Interviewer: What surface of the target does this binder cover?

Designer: The target is a bacterial HTH arsR-type domain-containing protein. The binder, a nanobody, lies across a helix and neighbouring strands that display both positive and negative side chains. All structures and outcomes here are computed predictions, with no experimental check.

Interviewer: I'm numbering each chain sequentially, without an antibody scheme.

The target is: MELTNVALICKALGDSNRLEIVQMLSDGEKCGCRLLEKFEITQPTLSHHMKILVECGLVNDRKEGKWHHYSLNCDTLLEFKNFIGSLTCESCCDKKDSCC

The starting binder is: QVQLQESGGGLVEAGGSLRLSCLGSGLTSLNYNIGWFRQAPGKEREFVASILLRFGNTNYADSVKGRFTISRDNAKNTVYLQMSSLKPEDTAVYYCAGWRNGEDDVWGQGTQVTVSS

Predicted complex (target, then binder):
Amino acid sequence: MELTNVALICKALGDSNRLEIVQMLSDGEKCGCRLLEKFEITQPTLSHHMKILVECGLVNDRKEGKWHHYSLNCDTLLEFKNFIGSLTCESCCDKKDSCC
Amino acid sequence: QVQLQESGGGLVEAGGSLRLSCLGSGLTSLNYNIGWFRQAPGKEREFVASILLRFGNTNYADSVKGRFTISRDNAKNTVYLQMSSLKPEDTAVYYCAGWRNGEDDVWGQGTQVTVSS
């Protein structure tokens, strides 16, 4: 995964509401109406959050009539997790394996 | 200002293949989803497939999974629907559409696909 894409995802996840939305989507596709109901927010506010999540590639937006159905992009999520998981910190600071 | 134009529809025998094209003009961003919908006579318009132009994320209706493939060529501002193993029940007017949060939806005029048995 390119670093610019990783940075975009990090910016998208840098909000507690968007983190909670991602958690809600972890168990399946949900319509925007379900998300509105859960968060007690306005439609424009939800649209703003979903725009950020969709446009970073982490959330899929399937249109059905006037309704939006959102789901996690599992491949993108896995690639992001693998990138974060590759960031390691050795406990010592030496020249070869230093985390400093 | 975004405009979409479908092409590639026609008559094809069951089991055959057809490729639809959707040419976009006035697209100022790769953050649009572009997708295909279809409407058979007397039925509601239904979702077929979609792609997010920037990252290529795809969605498919269950009825077309494994038979249809959506793809994009951003240099040509074109989205393709490759249809294979066509069935008479795939007969419909196919519409290209574009959507993005905070923007009005954009629709093409439709192209007829007829699958004969």

The first mutation is tryptophan 99 to tyrosine, in the binder's CDR3, where the tryptophan rests against the target's Asp61 and Lys63. Does binding rise?

Designer: Yes, it is predicted to rise. Tyr99 keeps both contacts and adds a hydrogen bond to the Asp61 backbone, while the binder's Asp105 settles against Lys63. The likely advantage is a ring that covers the strand and also offers it a hydroxyl. This becomes the best design so far.

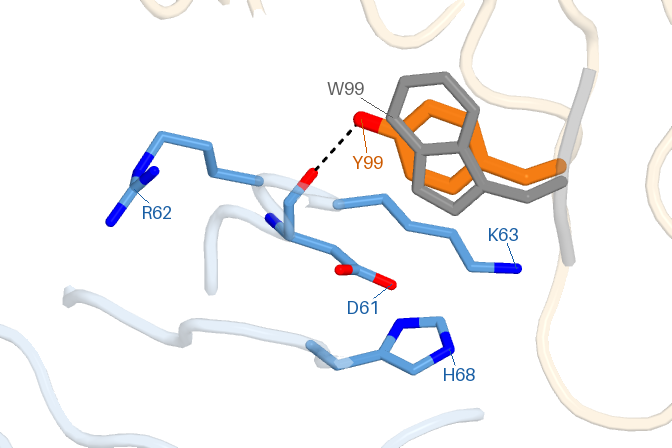
Tryptophan 99 to tyrosine near Asp61 and Lys63, with the old side chain gray, the new one orange and target residues blue. Each close-up shows one of several predicted models, with close polar atoms joined by dashes; the discussion ignores those that don't recur across predictions.

Interviewer: Ser50 in CDR2 only grazes the target's Asp61. Does serine 50 to leucine lose or gain affinity against that design?

Designer: It loses a great deal of predicted affinity, and no reliable binding pose emerges. Leucine may be too bulky and greasy beside that carboxylate. Serine stays.

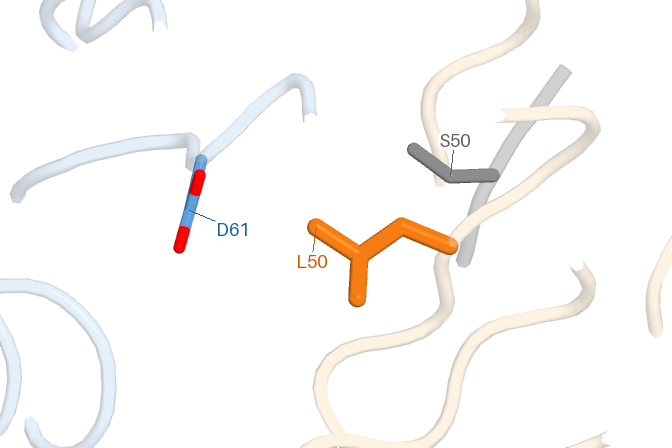
Serine 50 to leucine, with the target's Asp61.

Interviewer: Asn101 in CDR3 lies against the target's Lys51, with a backbone hydrogen bond to it and another hydrogen bond to Tyr70. How does asparagine 101 to tyrosine alter recognition?

Designer: Modelled recognition worsens sharply, leaving the binder's position uncertain. Tyrosine is perhaps too long to fit against the helix while preserving those bonds.

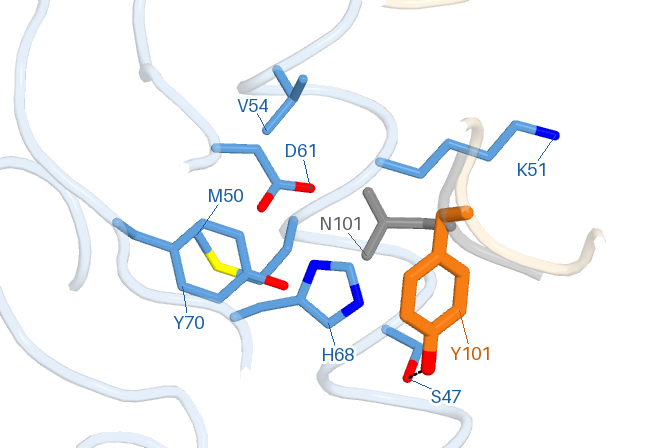
Asparagine 101 to tyrosine, with the target's Met50, Lys51 and Tyr70.

Interviewer: Asp105, also in CDR3, forms a salt bridge with the target's Lys63. Is the aspartate 105 to glutamine variant worse than the best design so far?

Designer: Yes, it is predicted to be far worse, with no dependable complex. Glutamine can hydrogen bond but is neutral, which suggests that Lys63 needs a charged partner.

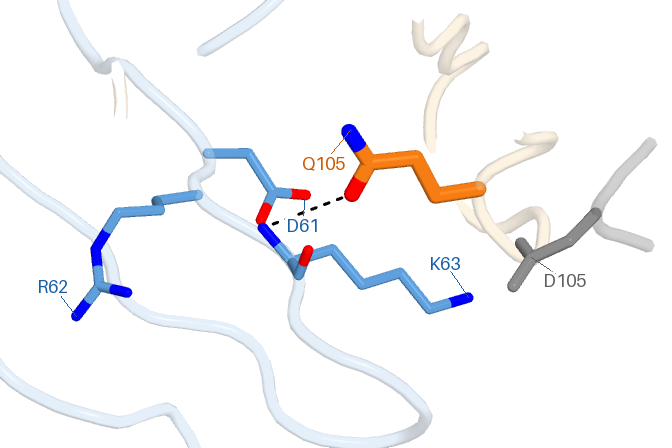
Aspartate 105 to glutamine, with the target's Asp61, Arg62 and Lys63.

Interviewer: Suppose I'm considering ordering tyrosine 99 to phenylalanine. The tyrosine touches the target's Asp61 and Lys63 and bonds to the Asp61 backbone. Is binding better or worse?

Designer: Computed binding drops steeply, and the pose becomes unreliable. Only the hydroxyl is removed, so it seems important on a ring this size. The original tryptophan manages without that bond, perhaps through its broader surface.

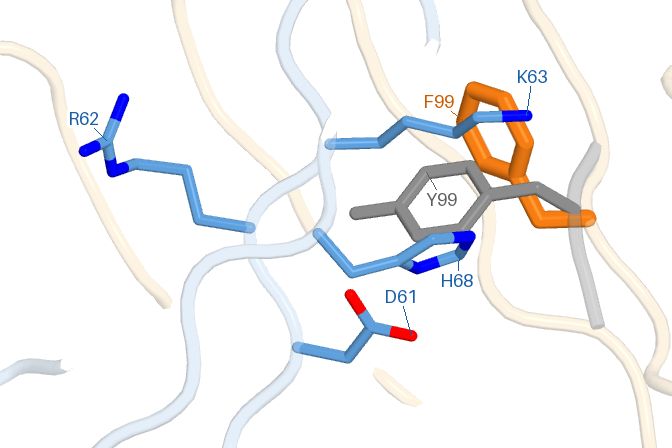
Tyrosine 99 to phenylalanine, overlaid on the earlier pose with the target's Asp61 and Lys63.

Interviewer: Now take phenylalanine 55 to tyrosine with arginine 100 to lysine. Phe55 in CDR2 touches the target's Asn5, Leu8, Cys56 and Gly57. Arg100 in CDR3 forms a salt bridge with Glu55, near the like-charged Lys51. Does binding rise?

Designer: No, it falls heavily in the prediction, with no convincing pose. The hydroxyl may be awkward to bury, or lysine may reach Glu55 less well. The pair doesn't reveal which matters.

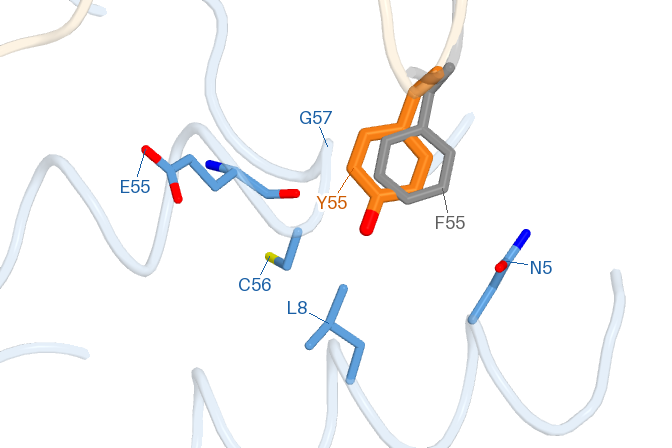
Phenylalanine 55 to tyrosine, overlaid on the earlier pose with the target's Asn5, Leu8, Cys56 and Gly57.

Interviewer: Asn31 in CDR1 touches and hydrogen bonds to the target's Glu55, while Asp105 pairs with Lys63. Does asparagine 31 to lysine with aspartate 105 to tryptophan lose or gain affinity?

Designer: Expected affinity is much lower, and the binder finds no clear placement. Lysine might seem to suit Glu55, but its effect can't be separated from removing the charge at 105.

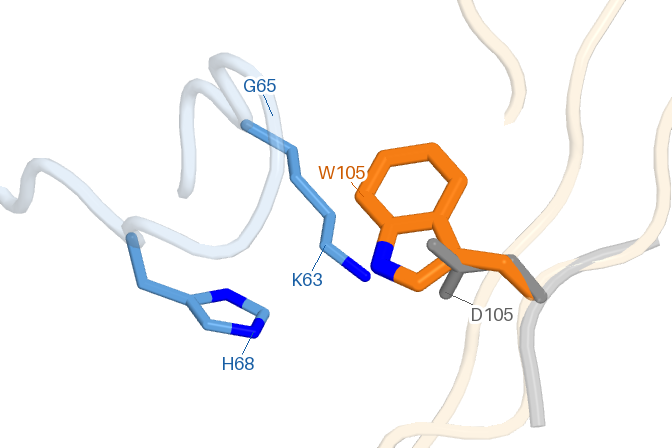
Aspartate 105 to tryptophan, overlaid on the earlier pose with the target's Lys63 and His68.

Interviewer: Gly102 in CDR3 just brushes the target's Ser47. How does glycine 102 to lysine alter recognition?

Designer: It is predicted to worsen greatly, without a trustworthy pose. So faint a contact explains little, though the loop may need glycine's flexibility or small size.

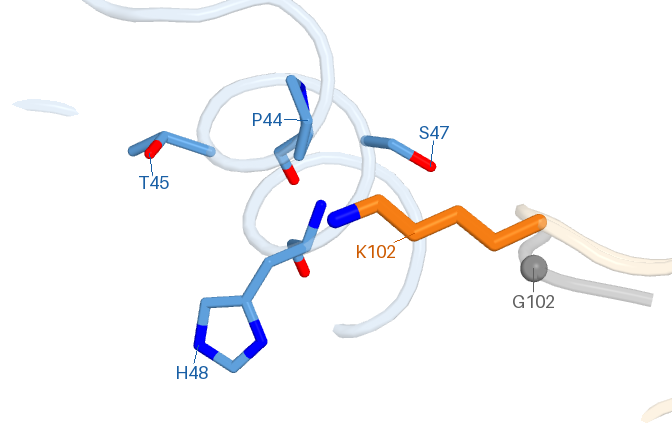
Glycine 102 to lysine, overlaid on the earlier pose with the target's Pro44, Ser47 and His48.

Interviewer: Tyr99 and Asp105 both meet the target's Lys63, and Tyr99 also holds Asp61. Is tyrosine 99 to lysine with aspartate 105 to phenylalanine worse?

Designer: Yes, far worse in the model, which cannot settle on a complex. Lys63 loses its acidic partner and is offered another positive charge. Either mutation could be responsible.

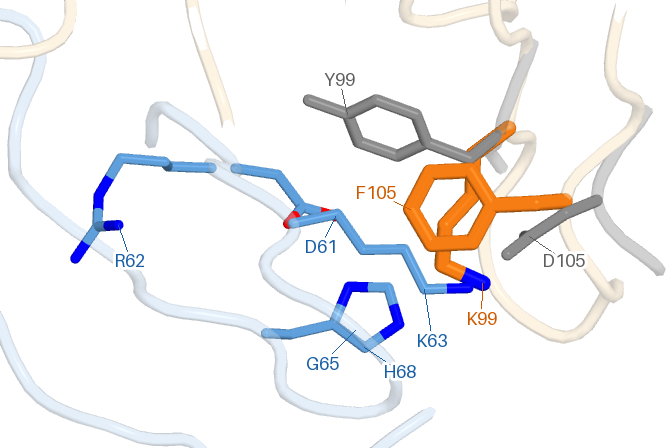
Tyrosine 99 to lysine and aspartate 105 to phenylalanine, overlaid on the earlier pose with the target's Asp61 and Lys63.

Interviewer: What if I order just tyrosine 99 to arginine, replacing the ring that lies on the target's Asp61 and Lys63? Better or worse?

Designer: Expect much worse binding, with the pose in doubt. Arginine could in principle pair with Asp61, but it probably fits the strand less well and may repel Lys63.

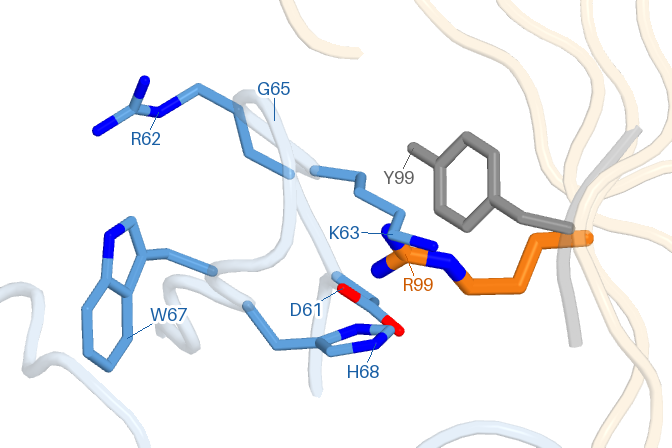
Tyrosine 99 to arginine, overlaid on the earlier pose with the target's Asp61, Arg62 and Lys63.

Interviewer: Tyr32 in CDR1 has no persistent contact with the target. Does binding rise after tyrosine 32 to tryptophan?

Designer: Yes, predicted binding rises. Trp32 makes no lasting contact either, but the binder's Asn59 gains a hydrogen bond to the target's Asp61 backbone, while Phe55 leaves the target's Leu8. The effect may be indirect, through the way the loops sit. This variant, carrying Tyr99 and Trp32, is now the best design so far.

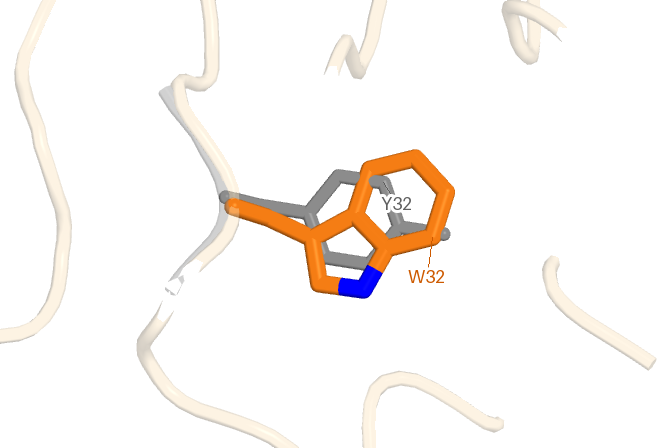
Tyrosine 32 to tryptophan, with no target residue close enough to draw.

Interviewer: From there, does tyrosine 99 to phenylalanine with arginine 100 to phenylalanine lose or gain affinity? The old residues hold the target's Asp61 and Lys63, and its Glu55, respectively.

Designer: The computed loss is large, and no pose is credible. Any repulsion from the target's Lys51 goes, but so do the salt bridge and the hydroxyl. Phe99 is already damaging alone, so this says little about position 100.

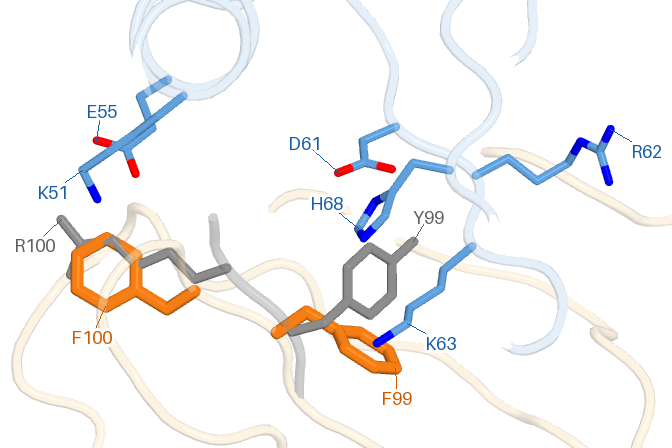
Tyrosine 99 and arginine 100 to phenylalanine, overlaid on the earlier pose with the target's Lys51, Glu55, Asp61 and Lys63.

Interviewer: Asn59 in CDR2 has that bond to the target's Asp61 backbone and leans on Arg62. How does asparagine 59 to tyrosine alter recognition?

Designer: Predicted recognition is far poorer, with no secure placement. The large ring may crowd the strand where a compact amide fits.

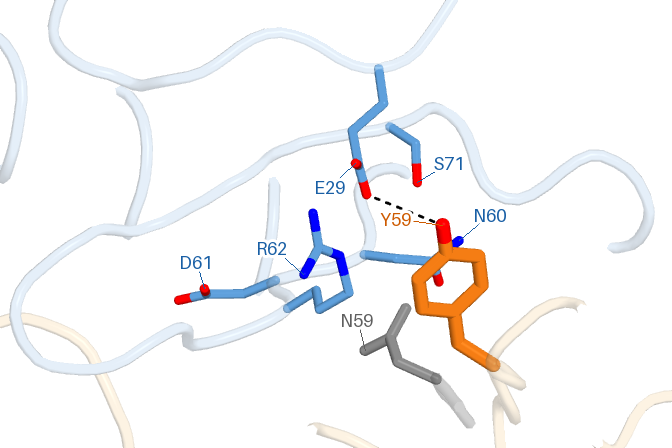
Asparagine 59 to tyrosine, with the target's Asn60, Asp61 and Arg62.

Interviewer: Consider leucine 52 to methionine with asparagine 101 to histidine. Leu52 in CDR2 skims the target's Val54, and Asn101 bonds to Lys51 and Tyr70. Is this variant worse?

Designer: No, it is predicted to be better. His101 keeps both hydrogen bonds and nestles against the target's Ser47, Met50, Lys51 and Tyr70. Met52 lightly touches Val54 and Glu55. The binder's Phe55 gains contact with Glu55, while Asn59 loses its bond to Asp61.

Histidine's small polar ring plausibly fills space that tyrosine overfills, although neither mutation is tested alone. Both join the best design so far.

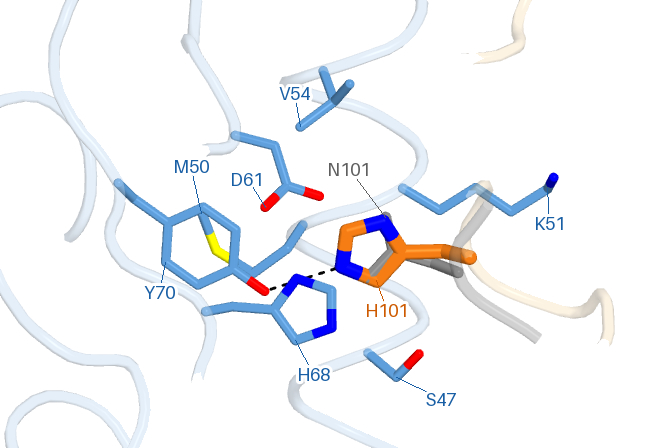
Asparagine 101 to histidine, with the target's Ser47, Met50, Lys51 and Tyr70.

Interviewer: Phe55 now covers the target's Glu55, Cys56 and Gly57, and Tyr99 bonds to the backbone of both Asp61 and Lys63. If I order phenylalanine 55 to leucine with tyrosine 99 to phenylalanine, is binding better or worse?

Designer: Modelled binding is much worse, with no well-defined complex. Losing the hydroxyl could be enough, so leucine's own effect is unknown.

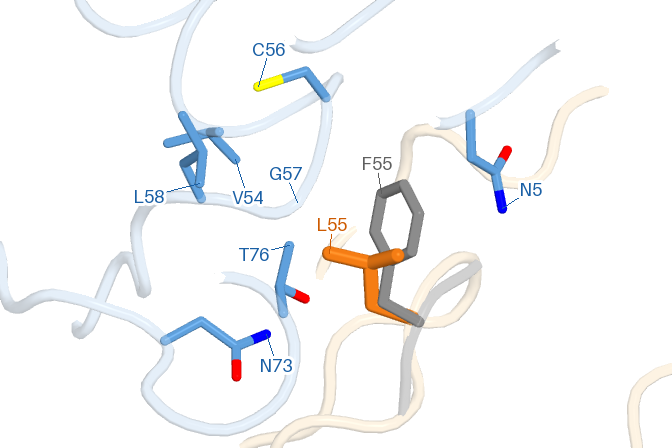
Phenylalanine 55 to leucine, overlaid on the earlier pose with the target's Val54, Cys56 and Gly57.

Interviewer: With Tyr99 making those backbone bonds and Asp105 paired with the target's Lys63, does binding rise after tyrosine 99 to tryptophan with aspartate 105 to asparagine?

Designer: No, it is predicted to fall a long way. Trp99 touches Lys63 but loses Asp61 and both hydrogen bonds, and Asn105 hardly reaches Lys63. Elsewhere in the binder, Phe37 meets Lys63, Asn59 bonds to Asn60, and Phe47 leaves Glu64. The new contacts apparently cannot replace the lost bonds and salt bridge.

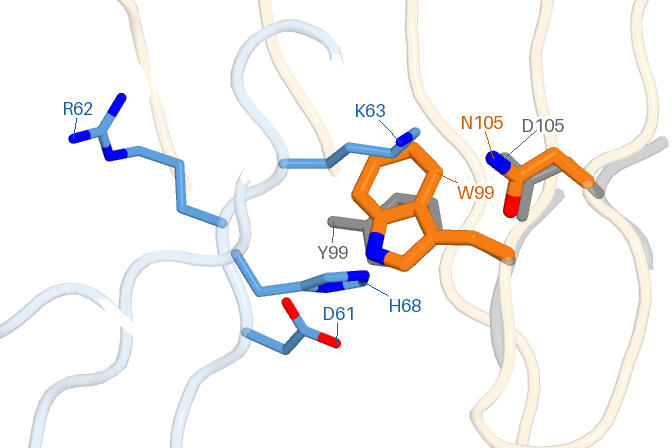
Tyrosine 99 to tryptophan and aspartate 105 to asparagine, with the target's Asp61 and Lys63.

Interviewer: Which design is best overall?

Designer: The one with Trp32, Met52, Tyr99 and His101. It is predicted to bind far better than the start, with a confidently modelled interface.

Its sequence is: QVQLQESGGGLVEAGGSLRLSCLGSGLTSLNWNIGWFRQAPGKEREFVASIMLRFGNTNYADSVKGRFTISRDNAKNTVYLQMSSLKPEDTAVYYCAGYRHGEDDVWGQGTQVTVSS

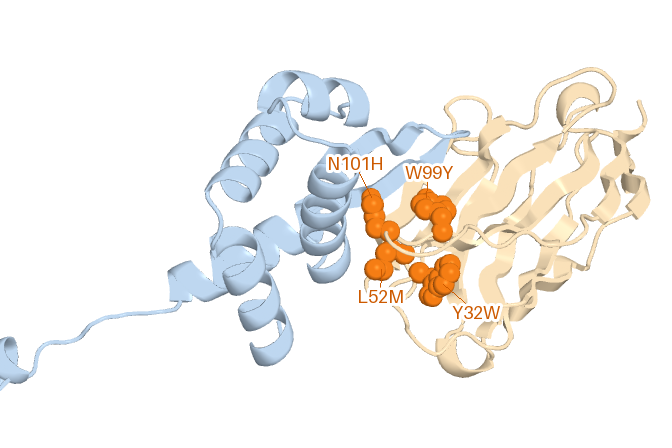
The final complex, with the target pale blue, the binder pale orange and side chains that differ from the start as orange spheres.

Interviewer: What does this target want from a binder?

Designer: Along the target's strand, the predictions favor tyrosine at binder position 99, covering Asp61 and Lys63 and bonding to their backbone, with aspartate at 105 to pair with Lys63. On the helix, they favor a compact polar side chain at 101, with histidine accompanied by Met52 doing best. Tryptophan at 32 seems to help indirectly.

The binder's Asn31 and Arg100 hold Glu55, and Phe55 covers Cys56 and Gly57, though those three are only changed in pairs. Framework Phe47 and Asn59 rest on Arg62, while Asn57 bonds to Asn60.

The predictions argue against phenylalanine or a positive charge at 99, a neutral residue at 105, tyrosine at 59 or 101, and bulk at 50 or 102. A light contact does not necessarily mean there is room for a larger side chain.